Design review of a nanobody against a Pseudomonadota type III effector

Target, the type III effector: MSSSVETLLFALNLMPEVVAFEQVQAVIEEHYDYTPTRFTNGSGDDMVVNEAGTNEGSCKIFAFAKLHKLTDEQTLACFGHFFRDHVLSNPEGDDHANIRTFMRHSLADVHFDGDALKPKAG

Starting nanobody: QWQLVESGGGLVQAGGSLRLSCTASGFTLGGYYMGWYRQTAGNEREWVAFIATHGTAIYADSVKGRFTISRDNAKNTVYLQMNSLKPEDTAVYYCAAISSESPGGFHWGQGTPVTVSS

Backbone model:
């Protein structure tokens, strides 16, 4: 018997293209308590600073990715149609700055000021 | 100087196959996400396929099951194997290097035309 977290991690490993953004958000909401948290993405002049309470979809995905030690590719897959349909289909676009900056860097270049996600008790 | 050069395009009958190649010069391809795009006259470029640095591939719905993207980092080359070709696959095909450190994020090849006749 598998939890929805285990099912998502399995899909990210074997069939990342079927992972939906809404699925990831729902799994996170079901299993974690979220606290809006400041985080930075990328380094140097290319860095995106995300104040607490902004870009919350990205905040949750990057925090989840760090907790589960996802690869950069698995982290991108968590963005679902925002990565596949918006970013890949519009390669010269300037929307979705956190996805586009992440692609130029890595999960190691994402830094949180605190814990955005805490597992729910019991 | 960075260059991406596509080859392998041409004229093929519907149902046939082509293998496109994209070779990088002036940089090492192995550190980049790579993609294939295509463009018909009067339309925006359409994303076709993506391959991550470690080989995970994803495809547009219109080509899933028929096209395969692969990479050979030792040859500094990315491939697109196109099977079961249809007339609607007719386009100029472009290779792209993604996750560059520069603004803009994408480096394009010059394109290779593919024509699929019925």
């Amino acid at each position: 018997m598998s939890s929805s977290v285990e099912t998502l991690l399995f899909a990210l490993n074997l069939m990342p293209e079927v992972v939906a953004f809404e699925q990831v958000q729902a799994v996170i909401e079901e299993h974690y308590d979220y606290t809006p948290t400041r985080f930075t993405n990328g380094s140097g002049d290319d860095m995106v600073v995300n104040e607490a309470g902004t870009n919350e979809g990205s905040c949750k995905i990057f925090a989840f990715a760090k907790l589960h030690k996802l690869t950069d590719e698995q982290t991108l897959a968590c963005f679902g149609h925002f990565f596949r349909d918006h970013v890949l289909s519009n390669p010269e676009g300037d929307d979705h700055a956190n996805i586009r900056t992440f692609m130029r860097h890595s999960l190691a270049d994402v830094h949180f000021d605190g814990d955005a996600l805490k597992p729910k008790a019991g | 100087q960075w260059q991406l050069v596509e080859s392998g395009g041409g004229l093929v009958q519907a149902g046939g196959s082509l293998r496109l190649s994209c070779t990088a010069s002036g940089f090492t391809l192995g550190g980049y996400y790579m993609g294939w795009y295509r463009q018909t006259a009067g339309n925006e470029r359409e994303w076709v396929a993506f391959i991550a640095t470690h080989g995970t591939a994803i495809y547009a719905d219109s080509v899933k099951g028929r096209f395969t993207i692969s990479r050979d980092n030792a040859k500094n080359t990315v491939y697109l194997q196109m099977n079961s070709l249809k007339p609607e696959d007719t386009a100029v095909y472009y290779c792209a290097a993604i996750s560059s450190e520069s603004p803009g994020g994408f480096h394009w090849g010059q394109g290779t035309p593919v024509t699929v006749s019925s």

The site was mostly helical. It offered the nonpolar target residues Leu76, Phe83, Leu88 and Met103, with Pro91 in a loop, alongside the charged Glu73, Arg84, Arg100 and Arg104. The starting nanobody met it with all three CDRs and with its framework residues Tyr37, Trp47 and Trp108. Numbering is sequential along each chain and follows no antibody scheme.

Nothing was measured in a lab: every structure and outcome was computed. Each mutant was built from, and compared with, the best design up to that point, called the reference.

1. With Phe50Tyr/Ser100Lys, the nanobody was predicted to bind less readily. In CDR2, Phe50 had rested against target Phe83 and Leu88, while Ser100 in CDR3 had grazed target Arg104. The mutant could not be placed reliably on the target. A hydroxyl in a nonpolar patch or a lysine near an arginine could each have been responsible. The starting design remained the reference.

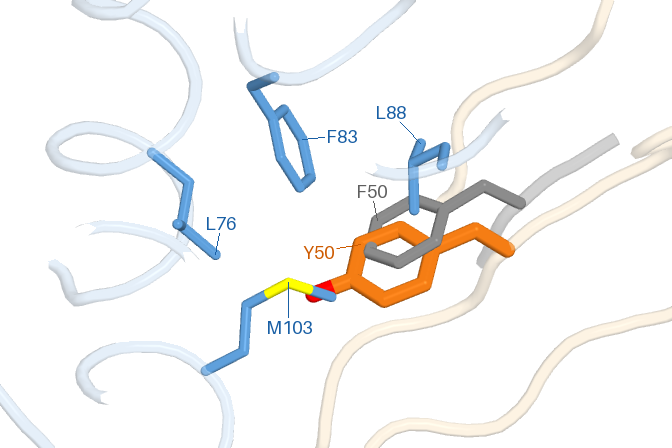
Phe50Tyr, with the old side chain in gray, the new one in orange, and target Leu76, Phe83, Leu88 and Met103 in blue. The close-ups each come from a single predicted structure, whose polar contacts are dashed; the text goes by what most predictions agree on, which may be fewer bonds.

2. Pro103Gly/Phe106Tyr was likely an improvement, as modelled. Neither proline nor glycine at CDR3 position 103 made a lasting contact, and Tyr106 lay against target Pro91 as the phenylalanine had. Elsewhere, binder Phe50 gained packing with target Met103. A more flexible loop may have let the nanobody settle better, but neither mutation could be credited alone. Both entered the reference.

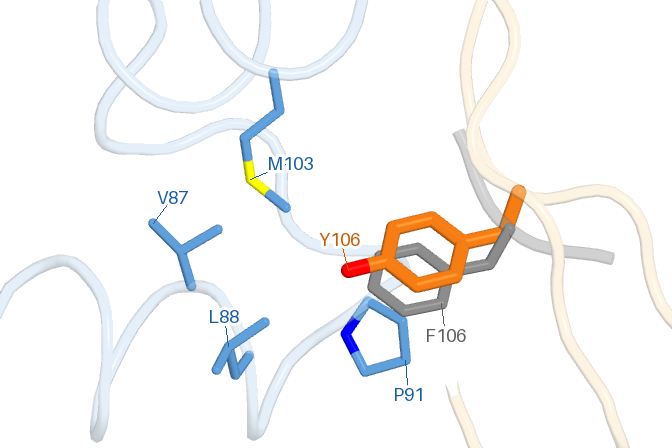
Phe106Tyr with target Val87, Leu88, Pro91 and Met103.

3. Versus the reference, His54Lys/Gly104Tyr was predicted to be about as good a binder. His54 in CDR2 had packed against target Glu73 and hydrogen-bonded to it through both backbone and side chain. Lys54 hardly reached that residue, despite their opposite charges, and CDR3 position 104 had no stable contact before or after. The histidine's contacts appeared dispensable, and neither mutation was kept.

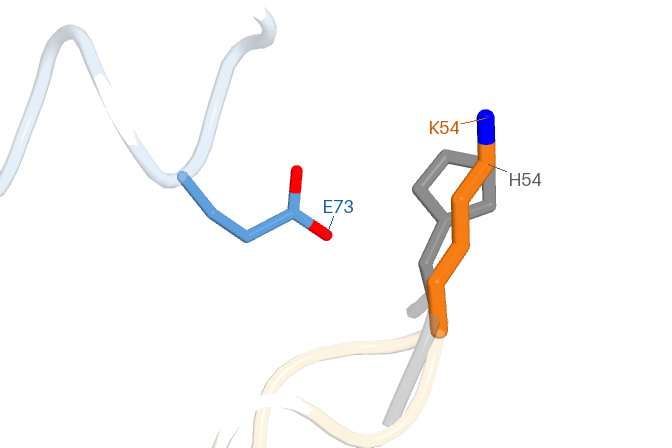
His54Lys with target Glu73.

4. Checked in silico, His54Ser/Gly105Ser looked like a wash. Ser54 gave up the histidine's hydrogen bonds to target Glu73, and CDR3 position 105 lost its faint contact with target Arg104. Binder Phe50 also came away from target Met103. These losses carried no evident cost, again suggesting that position 54 was tolerant. The reference was unchanged.

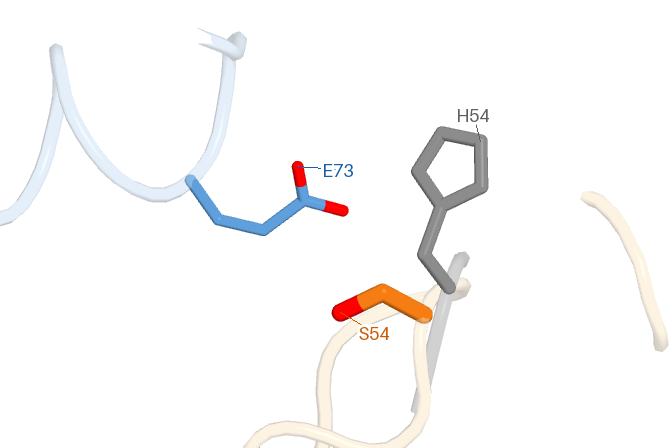
His54Ser with target Glu73.

5. Carrying Tyr106Arg, the nanobody was expected to bind far less readily. The tyrosine ring in CDR3 had lain against target Pro91, and with arginine no dependable complex emerged. Aromatic faces pair well with proline rings, so a flexible, charged side chain was probably a poor substitute. Tyr106 stayed.

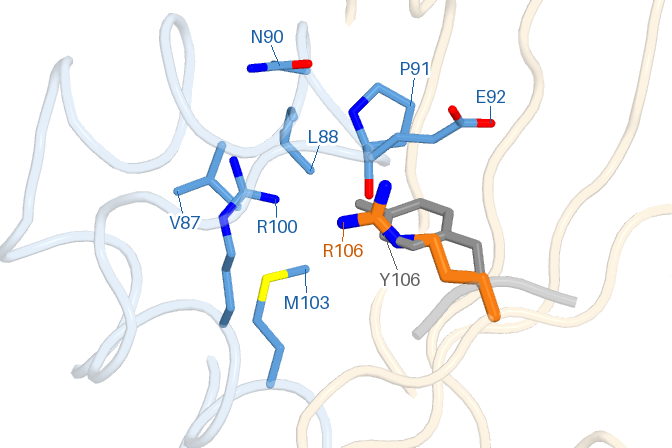
Tyr106Arg laid onto the reference pose, with target Leu88, Pro91, Glu92 and Arg100.

6. Ser99Phe/Ser100Phe was computed to be a large setback. In CDR3, Ser99 had brushed target Arg104 and Ser100 had packed against it. The mutant had no well-defined binding position. Two adjacent rings may have been too bulky and nonpolar for this charged part of the site, though their effects could not be separated. Both were dropped.

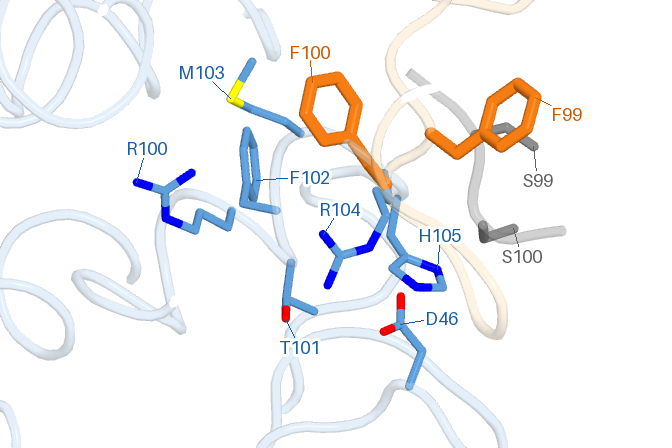
Ser99Phe/Ser100Phe laid onto the reference pose, with target Asp46, Arg100, Met103 and Arg104.

7. Against the reference, Ala52Gly was predicted to be much the stronger binder. Ala52 in CDR2 had pressed on target Glu73, which the glycine only skimmed. Binder Thr56 now packed against that glutamate, while binder Phe50 lost its contact with target Met103. Removing a methyl group may have relieved crowding, or allowed a backbone shape that seated CDR2 better. This mutant became the reference.

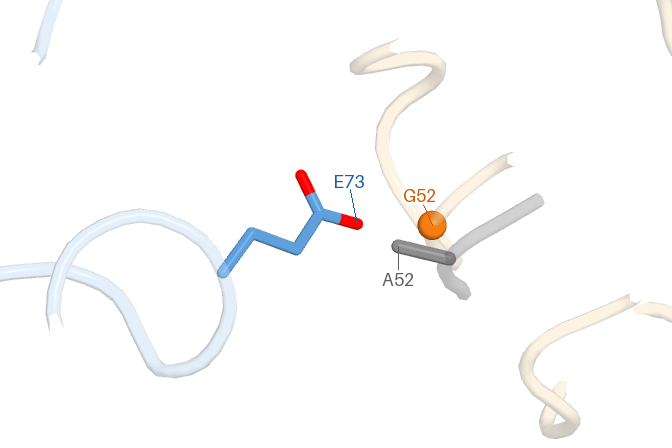
Ala52Gly with target Glu73.

8. In silico, Phe50Tyr/Ser99Val looked like a severe downgrade. Binder Phe50 had sat against target Phe83 and Leu88, and binder Ser99 had just reached target Arg104. No trustworthy pose was obtained, as with the earlier mutant containing Tyr50. That cast suspicion on burying a hydroxyl there, although the branched valine may also have contributed. Neither mutation was retained.

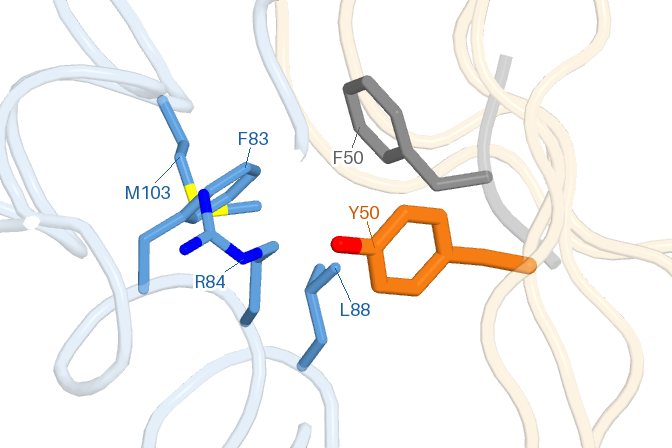
Phe50Tyr with target Phe83, Arg84, Leu88 and Met103.

9. With Thr56Ala/Glu101Ser, the modelled nanobody bound less readily. Thr56 in CDR2 had packed against target Pro16 and Glu73, and alanine kept only a trace of the latter contact. In CDR3, Ser101 formed a backbone-to-backbone hydrogen bond with target Arg104, which Glu101 had only grazed, and binder Ile58 gained packing with target Phe83. Losing the threonine's packing plausibly outweighed these gains. The reference stood.

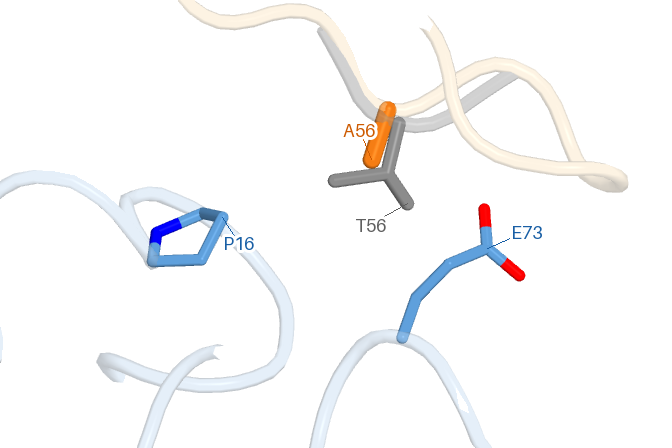
Thr56Ala with target Pro16 and Glu73.

10. Thr53Lys/Ser99Glu was a predicted improvement. Lys53 in CDR2 preserved the backbone hydrogen bond to target Glu73. Where Ser99 had scarcely met the target, Glu99 packed against target Arg100, Met103 and Arg104 and formed salt bridges with both arginines. Binder Ile98 lost its packing with that methionine. Charge pairing was the likeliest explanation, though Glu99 was not tested alone. Both mutations joined the reference.

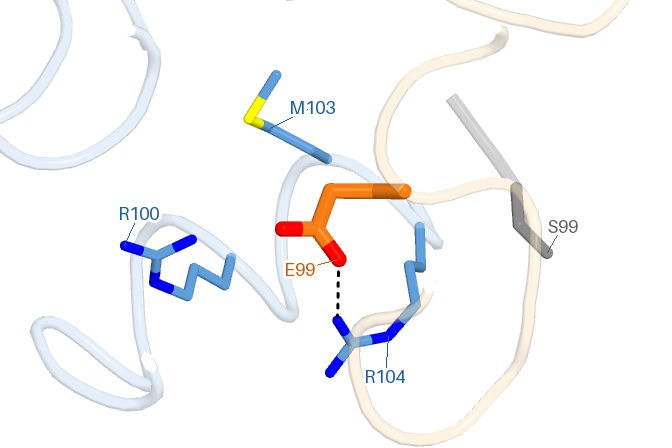
Ser99Glu with target Arg100, Met103 and Arg104.

11. Versus the reference, Gly52Asn was computed to be a far weaker binder. The glycine had made only slight contact with target Glu73, yet the asparagine mutant could not be positioned with confidence. Since even alanine had fared worse than glycine, this point in CDR2 seemed to have little room for a side chain. Gly52 was kept.

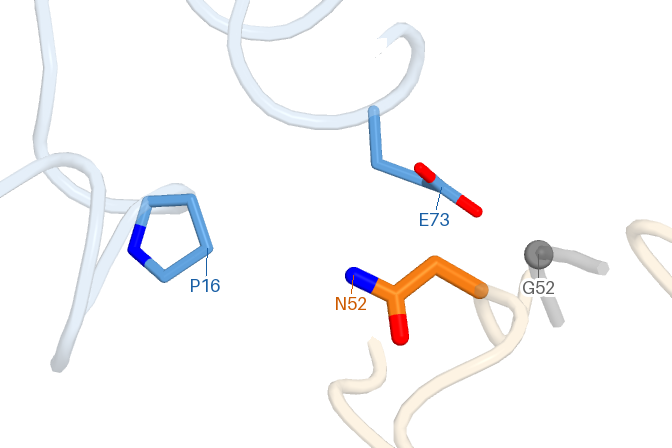
Gly52Asn with target Pro16 and Glu73.

12. Checked computationally, Glu99His/Gly103Asp looked like a downgrade. His99 held no lasting contact, forfeiting the glutamate's packing and its salt bridges to target Arg100 and Arg104. Binder Asp103 lost the glycine's light contact with target Asp46 and Arg104. Binder Tyr33, Trp47 and Ile58 gained packing with target Glu73, Arg84 and Glu17, respectively, but this apparently did not compensate. The result fitted a preference for an acid at position 99, and the pair was discarded.

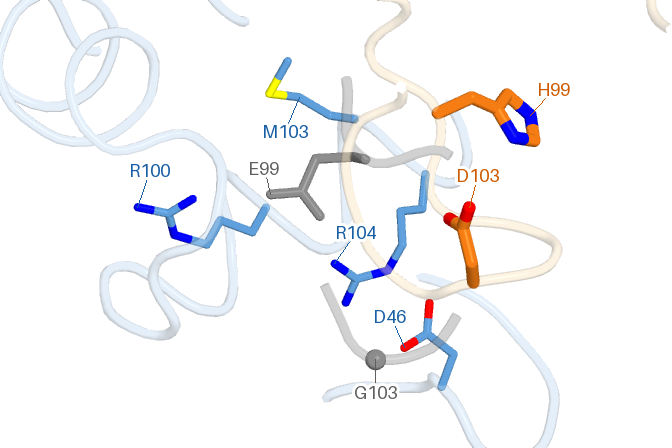
Glu99His/Gly103Asp with target Asp46, Arg100, Met103 and Arg104.

13. Given Phe50Trp/Tyr106Ile, the nanobody was predicted to engage the target less readily. Trp50 kept the contacts with target Phe83 and Leu88 and added Leu76. Ile106 stayed on target Pro91 and reached target Glu92, to which binder Trp108 now hydrogen-bonded. However, binder Glu99 lost its salt bridge to target Arg100. That loss, the extra bulk at position 50 or the missing ring at 106 may have outweighed the new contacts. Neither mutation was adopted.

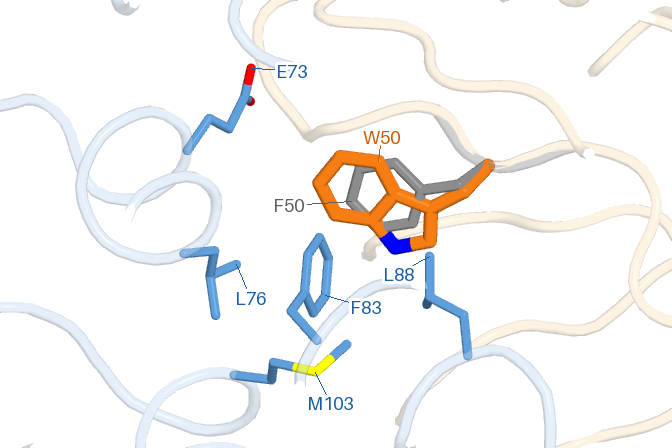
Phe50Trp with target Glu73, Leu76, Phe83, Leu88 and Met103.

14. Tyr33Phe was likely a wash for predicted binding. Without its hydroxyl, the CDR1 ring still met target Leu76 and Met103 and added Asp72 and Glu73. Binder Lys53 gained a salt bridge to target Asp72 and a hydrogen bond to the backbone of target His105, and binder Ile98 regained target Met103. In exchange, binder Ile58 left target Arg84, and binder Glu99 lost its bridge to target Arg100 and its packing with Met103. The changes seemed to cancel, and Tyr33 remained.

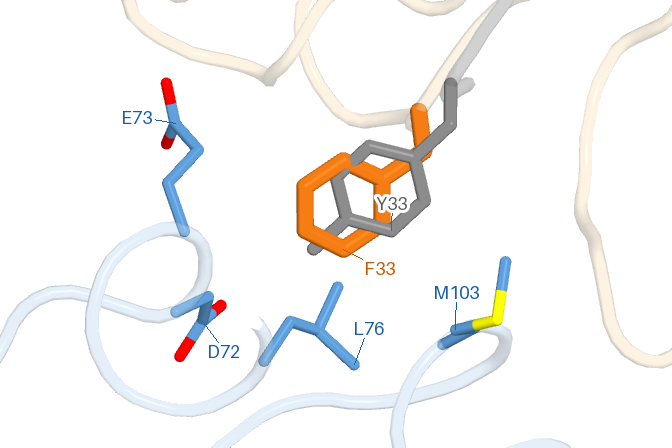
Tyr33Phe with target Asp72, Glu73, Leu76 and Met103.

15. Compared with the reference, Gly52Arg/Gly55Ile was expected to be much the weaker binder. Both CDR2 glycines had lightly touched target Glu73, and replacing them left no credible pose. Arginine might in principle pair with that glutamate, but crowding at position 52 probably prevailed, perhaps compounded by Ile55. Both glycines stayed.

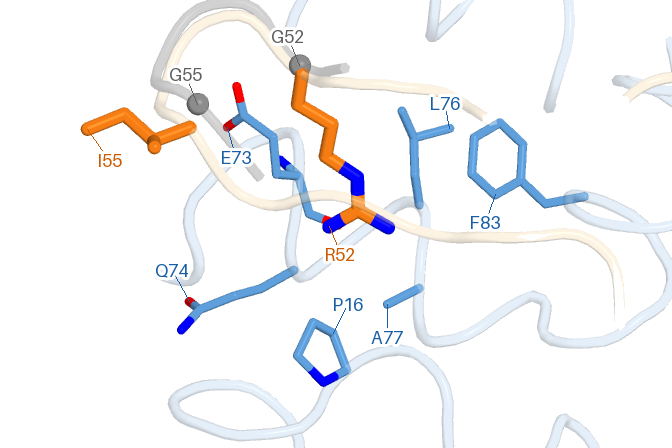
Gly52Arg/Gly55Ile with target Pro16, Glu73, Gln74, Leu76, Ala77 and Phe83.

16. Examined in silico, Gly52Arg/Ser102His looked like a major downgrade. Binder Gly52 had skimmed target Glu73, and Ser102 in CDR3 had only brushed target Asp46 and Arg104. The mutant's placement was too uncertain to read contacts from. His102 could not be cleared, but the other results at position 52 pointed to the arginine. The reference was retained.

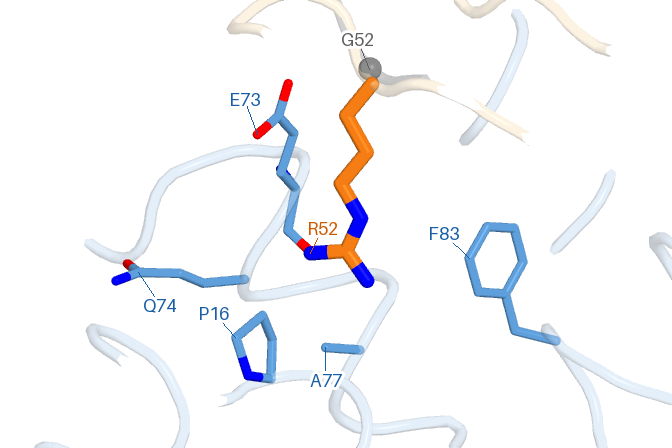
Gly52Arg with target Pro16, Glu73, Gln74, Ala77 and Phe83.

17. With Tyr33Phe/Gly55Tyr, the nanobody was computed to bind less readily. Phe33 again added target Asp72 and Glu73 to its packing, with most of the same shifts elsewhere. Tyr55 touched target Glu73 no more firmly than glycine had, and binder Thr56 lost a hydrogen bond to that residue. Because Tyr33Phe alone had been neutral, Gly55Tyr was the probable cause, perhaps by disturbing the CDR2 turn. The pair was set aside.

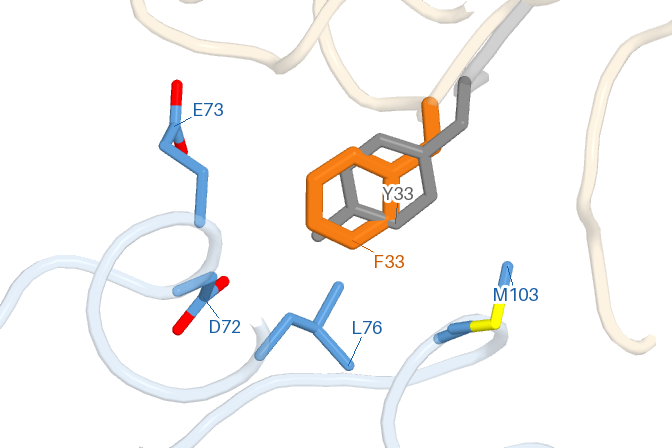
Tyr33Phe with target Asp72, Glu73, Leu76 and Met103.

18. Tyr106Arg, now made alongside Gly52, Lys53 and Glu99, was predicted to be a large setback. Tyr106 had still rested on target Pro91, and its replacement again left no reliable complex. The gains made elsewhere in the nanobody apparently could not offset an arginine here, so the tyrosine stayed.

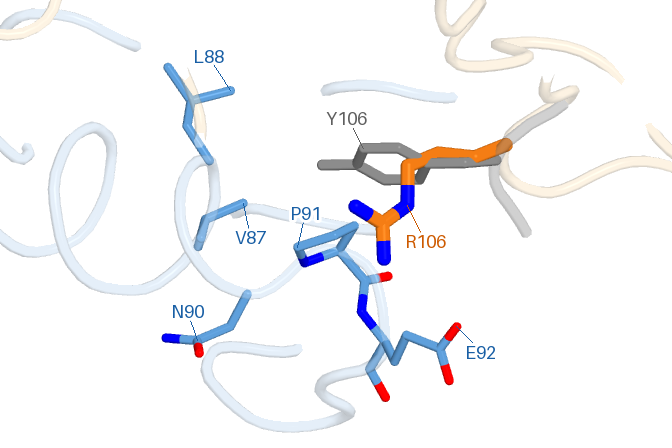
Tyr106Arg laid onto the reference pose, with target Val87, Leu88, Asn90, Pro91 and Glu92.

The best design overall was mutant 10, which carried Ala52Gly/Thr53Lys/Ser99Glu/Pro103Gly/Phe106Tyr. Its interface was modelled with confidence, and it was predicted to bind far better than the starting nanobody.

Final nanobody: QWQLVESGGGLVQAGGSLRLSCTASGFTLGGYYMGWYRQTAGNEREWVAFIGKHGTAIYADSVKGRFTISRDNAKNTVYLQMNSLKPEDTAVYYCAAIESESGGGYHWGQGTPVTVSS

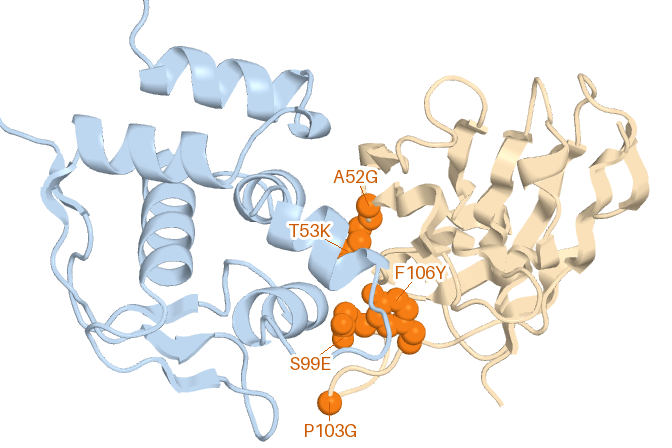
The whole final complex, with the target in pale blue, the binder in pale orange and the side chains that differ from the start as orange spheres.

For this target, the predictions favored a largely aromatic binding face flanked by polar contacts. Binder Tyr33 covered target Leu76 and Met103, while binder Trp47, Phe50 and Ile58 together covered target Phe83, Arg84 and Leu88. Binder Tyr37, Tyr106 and Trp108 gathered around target Pro91, with Tyr37 also hydrogen-bonding to the backbone of target Leu88. Phenylalanine served as well as tyrosine at binder position 33, and the best results came with phenylalanine at 50 and an aromatic ring at 106.

In CDR2, the predictions favored glycine at 52, the clearest single gain, and probably glycine at 55 and threonine at 56. That loop held target Glu73 through backbone hydrogen bonds from positions 53, 54 and 56 and through the Thr56 side chain, while position 54 tolerated other polar residues. In CDR3, they favored glutamate at 99, facing target Arg100 and Arg104.

They argued most clearly against adding a side chain at binder position 52 or placing arginine at 106. Less directly, from paired mutations, they also disfavored tyrosine or tryptophan at 50, bulk at 55, alanine at 56, and histidine or nonpolar residues at 99.